# Tuning a minibinder against an N-acetyltransferase domain-containing protein

The surface this binder covers on its target, an N-acetyltransferase domain-containing protein, runs from a loop leading into one helix, across the face of another helix, to neighboring strands and loops. The binder is a 63-residue helical miniprotein.

Target sequence: MEIIELRPDHWEDVRTIYLHGIATKQATFQTDAPSWEDWDKGHLSELRYVALIDGVVAGWAVLSPVSSRCVYAGVTEVSVYIHESYRSKGVGKVLLQKLITESEANNIWTLQSGIFPENVASIALHEKLGFRTIGYREKVGKMDGIWRDTVLMERRSKITGQD

Starting binder: QPKPLLEGETLEFFAAIEELIRLLEEGRFEEARQYAIDNGIPLSERGLNKIIAHHQRWYAENQ

In silico complex, binder last:
Amino acid sequence: MEIIELRPDHWEDVRTIYLHGIATKQATFQTDAPSWEDWDKGHLSELRYVALIDGVVAGWAVLSPVSSRCVYAGVTEVSVYIHESYRSKGVGKVLLQKLITESEANNIWTLQSGIFPENVASIALHEKLGFRTIGYREKVGKMDGIWRDTVLMERRSKITGQD
Amino acid sequence: QPKPLLEGETLEFFAAIEELIRLLEEGRFEEARQYAIDNGIPLSERGLNKIIAHHQRWYAENQ
């Protein structure tokens, strides 16, 4: 497995994986994939990764800002998406660890993730990598006529943002 | 003797998660908690409690 920078020429693979995640109704409130332009604008321009297995994009991982206020510049939300045929190959762990390592090297001191409680595997993965549950959001958003809860998880770096 | 925690993103891990979810959806909350412990599902007590509480509320609303 190789982790490389996500580049614009990966977009079709990234989009295909994203649409599958959307279709599960267990990964995001999104109901459709955005254009490349909107997706690109919505995510940090750095710290974007794809995992390759035998030259195939098996997953992707990116960060997005949680606030435009500069005091929160080092606080980001995690997005990790895994190709459905690659779910049992440890891709999520490798990608999430890559985000953690690189965020700490780049003055991003807090990672957050909002996870549907039905997505038990994602909660377990985040806990394994040092996220803790900081809150439970009851019926915070409506999707397909159903109000959905989210578990809010957070990891505070012990390496960067200490001063 | 308690089982070691399951390694994440393996076939065994996903199978254990599927069984846990089945117990939760059937309203078998104490069995689900014990199943997670006995089978080394790598969830903290806090994480497991939030998942169980979610299913308890859903179950009560749909009775």
């Amino acid at each position: 497995m190789e982790i490389i920078e996500l580049r614009p020429d990966h977009w079709e693979d990234v989009r295909t994986i994203y649409l599958h995640g959307i279709a599960t109704k267990q990964a995001t409130f999104q109901t459709d994939a955005p254009s490349w332009e909107d997706w690109d604008k919505g995510h940090l321009s750095e710290l974007r990764y794809v995992a390759l297995i035998d030259g195939v994009v098996a997953g992707w991982a990116v960060l997005s800002p949680v606030s435009s206020r500069c005091v929160y510049a080092g606080v980001t939300e995690v997005s990790v998406y895994i190709h459905e045929s690659y779910r049992s190959k440890g891709v999520g762990k490798v990608l999430l660890q890559k985000l953690i390592t690189e965020s700490e090297a780049n003055n991003i001191w807090t990672l957050q993730s909002g996870i549907f409680p039905e997505n038990v595997a994602s909660i377990a993965l985040h806990e394994k990598l040092g996220f803790r549950t900081i809150g439970y959001r009851e019926k915070v958003g409506k999707m397909d006529g159903i109000w959905r809860d989210t578990v809010l998880m957070e990891r505070r770096s012990k390496i960067t943002g200490q001063d | 003797q308690p089982k070691p925690l399951l390694e994440g993103e393996t076939l065994e891990f996903f199978a254990a998660i599927e069984e846990l979810i089945r117990l939760l959806e059937e309203g078998r909350f104490e069995e689900a908690r014990q199943y997670a412990i006995d089978n080394g599902i790598p969830l903290s007590e806090r994480g497991l409690n939030k998942i169980i509480a979610h299913h308890q509320r859903w179950y009560a609303e749909n009775q």

Every structure and binding outcome here comes from computation, not measurement. Each variant is made from and compared with the baseline, the best design so far, and mutations always refer to the binder.

## G8P

What happens when proline replaces glycine in the binder's opening loop?

Prediction: G8P is expected to enhance affinity. Glycine has no consistent target contact, whereas proline rests against target L125 and K128. The added nonpolar surface and a stiffer loop may both help. G8P joins the baseline.

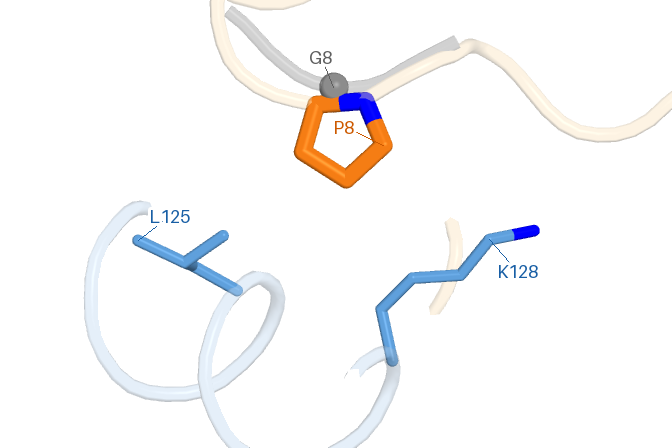
G8P beside target L125 and K128, with the old side chain gray, the new one orange and target residues blue. Each close-up shows one of several predicted models, with close polar atoms joined by dashes; some don't hold up in repeat predictions, and the text doesn't count them.

## E9R+I51S

How does arginine in that loop fare alongside serine in helix 3?

Prediction: The pair is predicted to bind far worse. Binder E9 hydrogen-bonds to the backbone of target G92 and K93, and binder I51 lies against target V120 and I123. The variant cannot be placed reliably, and either the charge reversal or the lost hydrophobic bulk could be responsible.

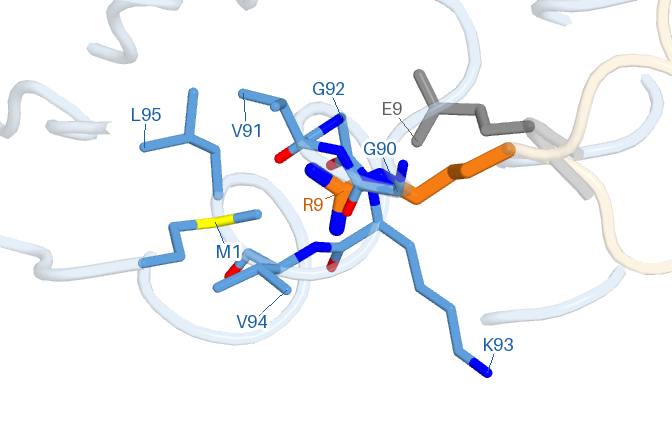
E9R, overlaid on the earlier design's pose, with target G90, V91, G92 and K93.

## E7R

What if the charge at loop position 7 is reversed?

Prediction: E7R brings a large predicted loss. The glutamate forms a salt bridge with target K93, which arginine would probably repel. No dependable bound structure emerges.

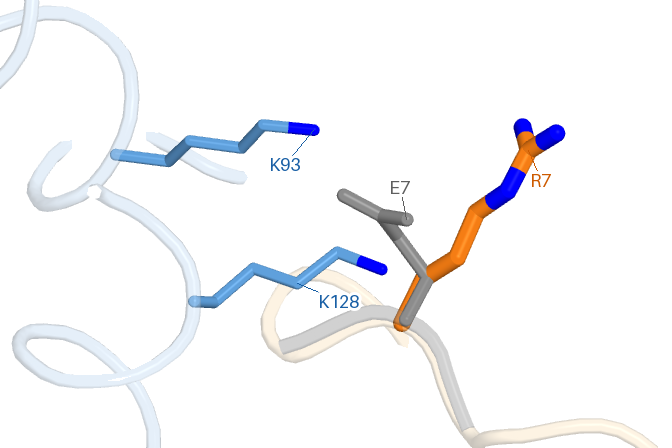
E7R, overlaid on the earlier design's pose, with target K93 and K128.

## E9G

What does removing the side chain at position 9 do?

Prediction: E9G is expected to reduce affinity sharply. Glycine has no carboxylate to accept hydrogen bonds from the backbone of target G92 and K93, which may explain why the binder's placement becomes uncertain.

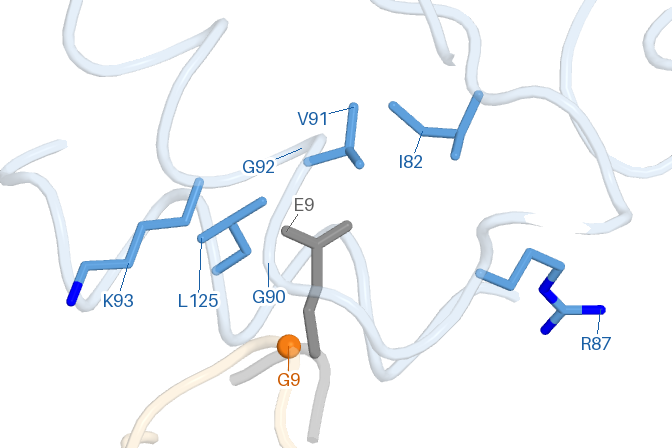
E9G near target G90, V91, G92 and K93.

## L11P

How does proline compare with leucine early in helix 1?

Prediction: L11P is superior by the score. Both residues sit against target S88, so contacts do not explain the gain. Proline often suits a helix's first turn and may steady the backbone here. L11P is carried forward.

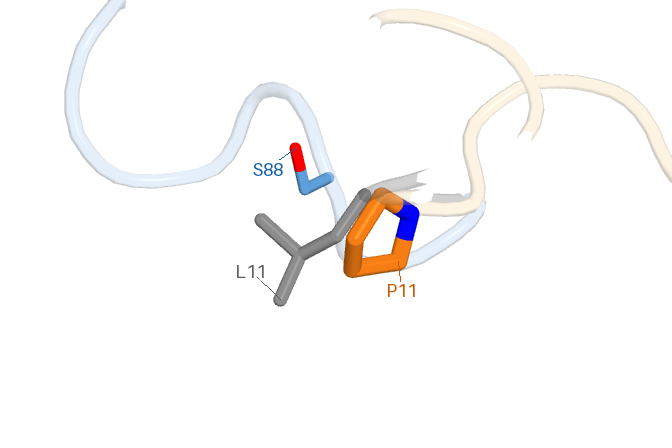
L11P next to target S88.

## G47A

What does adding a methyl group in helix 3 do?

Prediction: G47A is predicted to stabilize the complex. Glycine only grazes target E127, while alanine brushes target I123, E127 and T133. With contacts this light, alanine's greater preference for helices may be part of the benefit. The baseline takes on G47A.

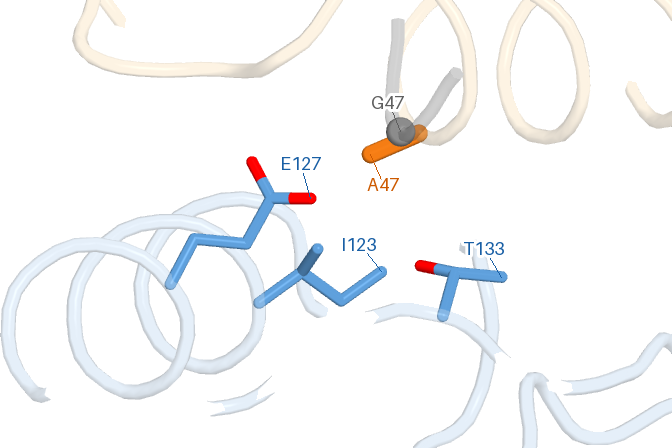
G47A among target I123, E127 and T133.

## E9N

What comes of a neutral amide at position 9?

Prediction: E9N is far inferior by the score. Asparagine makes backbone-to-backbone hydrogen bonds with target K89 and G90, but glutamate's bonds to target G92 and K93 vanish. Backbone NH groups at the start of a helix favor a negative partner, which plausibly accounts for the loss.

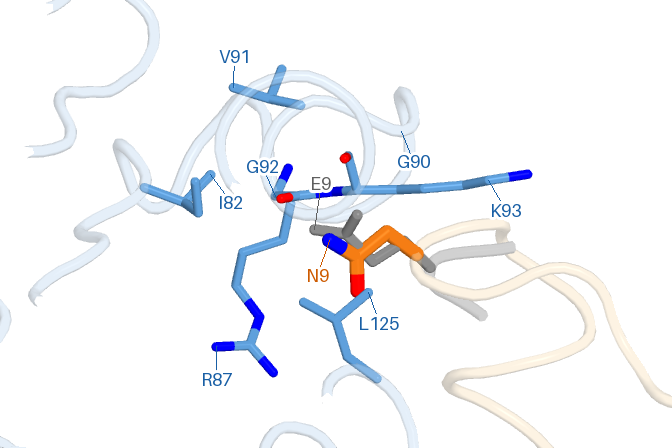
E9N with target G90, G92 and K93.

## P11L+L43Y

What if leucine returns to position 11 while tyrosine enters the loop before helix 3?

Prediction: Together they are predicted to destabilize the complex greatly. Position 11 still meets target S88. Tyrosine keeps leucine's contacts with target I123 and A124 and adds packing and a hydrogen bond at target V120, while binder F14 loses target A121. The ring may be too bulky, but undoing L11P probably costs something too.

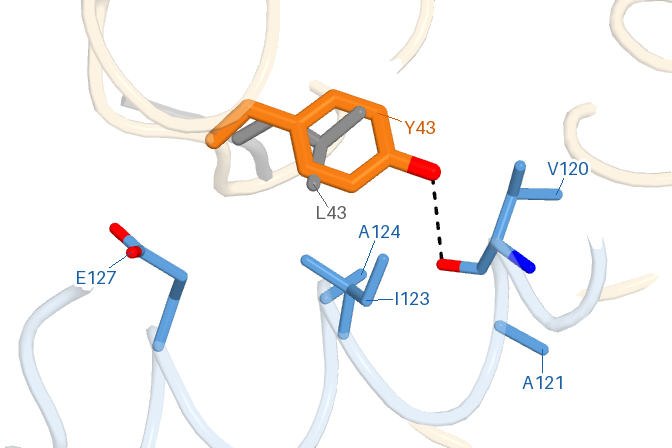
L43Y against target V120, I123 and A124.

## L43N+R57Y

How do asparagine at loop position 43 and tyrosine in helix 3 combine?

Prediction: The result is a large predicted loss. In the baseline, binder L43 covers target I123 and A124, while binder R57 hydrogen-bonds to target Y136 and pairs with target D149. The variant gives up a hydrophobic side chain and a positive charge, and has no trustworthy bound model. Either change could matter.

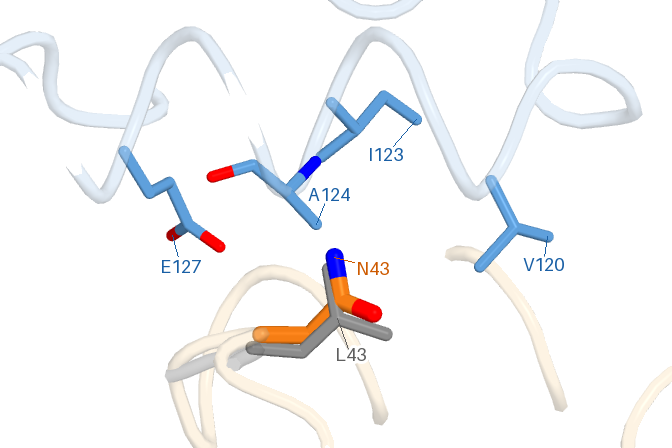
L43N near target V120, I123, A124 and E127.

## E9D

What about a shorter acid at position 9?

Prediction: E9D leaves predicted affinity about unchanged. Like glutamate, aspartate hydrogen-bonds to the backbone of target G92 and K93. Since similarly sized asparagine does not, charge appears to matter more than length. The baseline keeps E9.

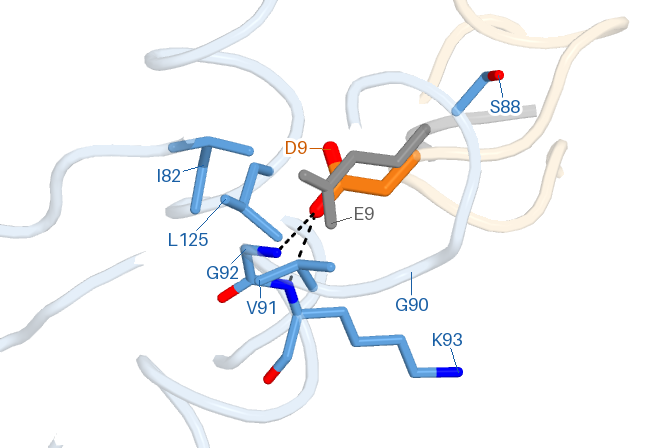
E9D with target G90, G92 and K93.

## I21F

What does an aromatic ring do at position 21 in helix 1?

Prediction: I21F is predicted to bind worse. Isoleucine contacts target V120, and phenylalanine also reaches target E118. A large nonpolar ring may be a poor neighbor for that charged side chain.

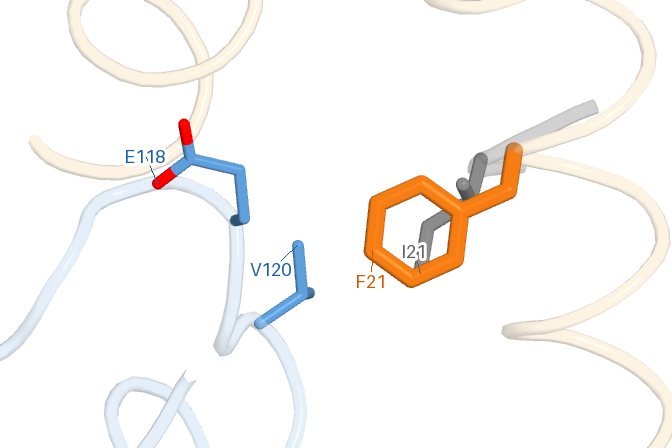
I21F beside target E118 and V120.

## I21L

How does leucine fare at the same position?

Prediction: I21L is about level with the baseline by the score. Leucine only skims target E118 and V120, suggesting that isoleucine's closer contact with V120 is dispensable. I21 stays.

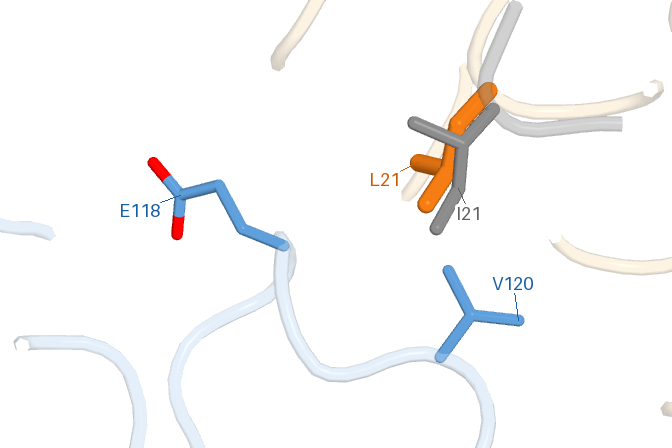
I21L beside target E118 and V120.

## I17M

What happens with methionine one helical turn earlier?

Prediction: A steep drop in affinity is expected for I17M. Methionine retains isoleucine's contact with target V120 and adds target A121, so lost contacts are no explanation. Perhaps a compact, branched side chain fits better than a long, flexible one.

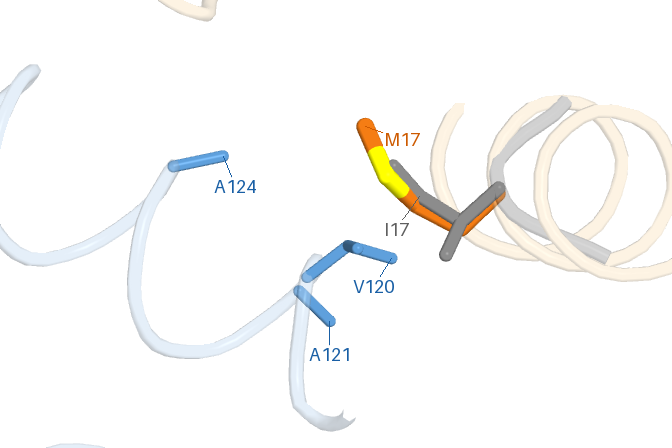
I17M facing target V120, A121 and A124.

## L43K

What if loop position 43 carries a positive charge?

Prediction: L43K is predicted to bind much worse. Leucine nestles against nonpolar target I123 and A124, where burying a charge would likely be costly. With lysine, no convincing bound arrangement is found.

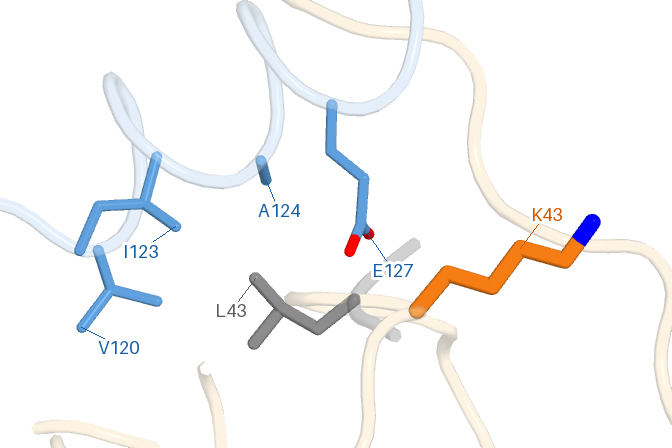
L43K near target V120, I123, A124 and E127.

## A47M

How does a longer side chain at position 47 affect helix 3's fit?

Prediction: A47M is inferior by the score. Methionine presses against target I123, E127 and T133, which alanine merely brushes, and reaches target V151. Meanwhile target T133 loses its contacts with binder R46 and gains one with binder K50. The extra bulk may disturb a spot better sized for alanine.

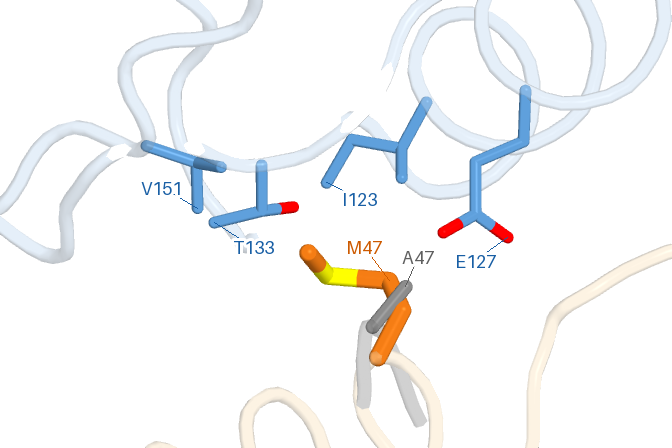
A47M among target I123, E127, T133 and V151.

## R46S+W58K

What do serine early in helix 3 and lysine near its end do together?

Prediction: This pair yields a predicted gain. Serine gives up arginine's packing and backbone hydrogen bond at target T133, which binder K50 now touches. Where tryptophan had no lasting contact, lysine forms a salt bridge with target E118. That bridge may help, but neither mutation is tested alone. Both enter the baseline.

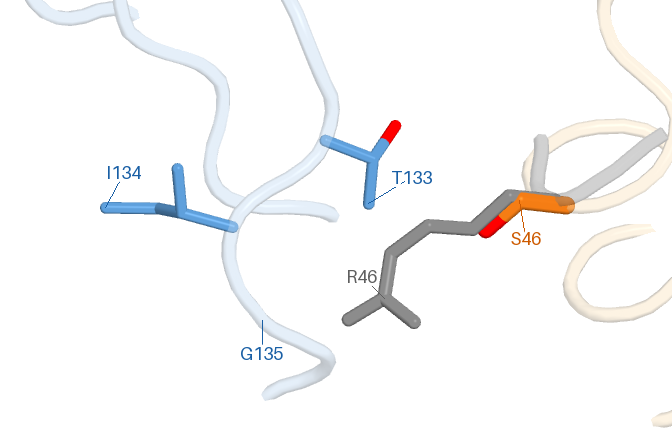
R46S alongside target T133, I134 and G135.

## E7V+L20S

What follows from valine in the opening loop plus serine in helix 1?

Prediction: The combination is expected to reduce affinity greatly. Binder E7 now bridges to target K93 and K128, and binder L20 lightly meets target V120. Neither replacement holds a target contact. Losing the salt bridges would fit the E7R result, though serine could also weaken helix 1.

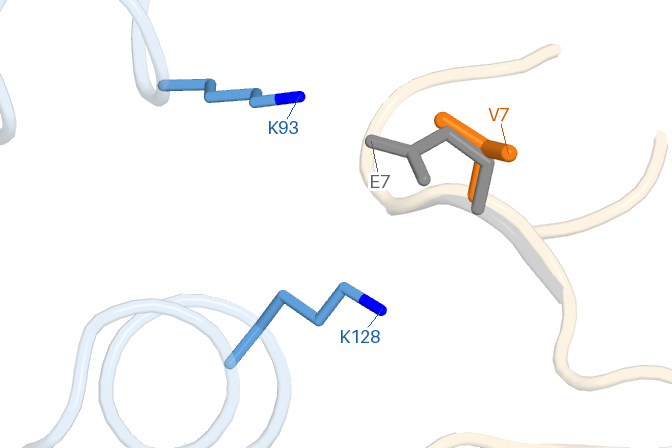
E7V with target K93 and K128.

## P11R

How does arginine compare with proline at position 11?

Prediction: P11R is predicted to destabilize the complex. Contact with target S88 becomes faint, and binder E7 loses its salt bridge to target K128. This fits the idea that proline helps position the preceding loop.

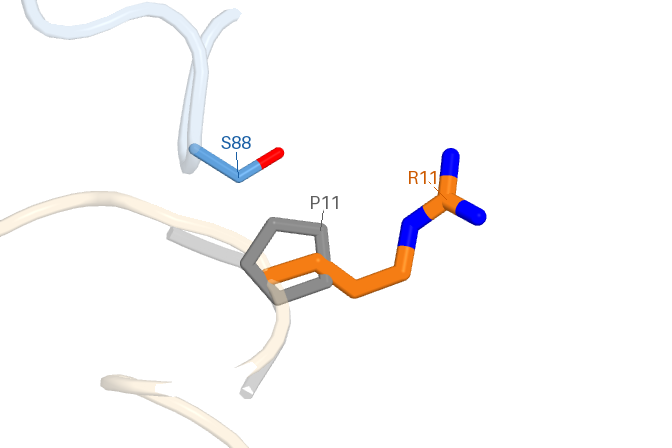
P11R next to target S88.

## I17F

What does phenylalanine do at position 17 in helix 1?

Prediction: I17F is far inferior by the score. The ring keeps isoleucine's contact with target V120 and adds target A124, but binder P11 parts from target S88. As with methionine, a poor match in shape may outweigh the wider contact.

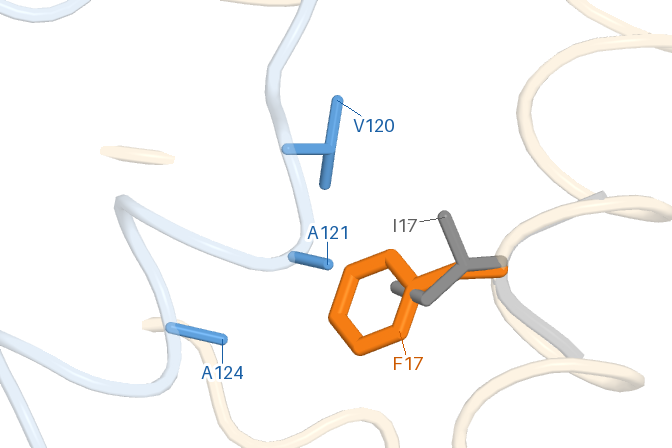
I17F facing target V120, A121 and A124.

## What this target wants from a binder

The best design carries G8P+L11P+R46S+G47A+W58K. It has a confidently modelled interface and is predicted to bind far better than the start.

Final binder: QPKPLLEPETPEFFAAIEELIRLLEEGRFEEARQYAIDNGIPLSESALNKIIAHHQRKYAENQ

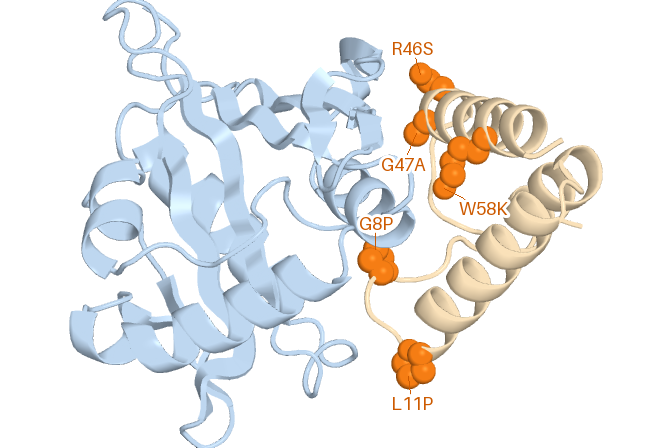
The final complex, with the target pale blue, the binder pale orange and side chains that differ from the start as orange spheres.

The predictions favor an acidic, probably stiff opening segment: E7 for target K93 and K128, glutamate or aspartate at 9 for the backbone of target G92 and K93, and prolines at 8 and 11.

At the center, they favor hydrophobic cover for target V120, A121, I123 and A124, supplied by binder F13, F14, I17, I21, L43 and I51. Of the residues tried, isoleucine does best at 17, leucine at 43 and alanine at nearby 47, while 21 accepts isoleucine or leucine.

The modelled polar edge pairs binder S44 with target E127, and binder H54, R57 and K58 with the target's E118, Y136 and D149 cluster. K58 is supported only together with S46, and S44 and H54 are never varied.

The predictions disfavor removing the loop's negative charges, placing a charge at 43, or putting longer or bulkier side chains at 17, 21 and 47, even when these touch more of the target.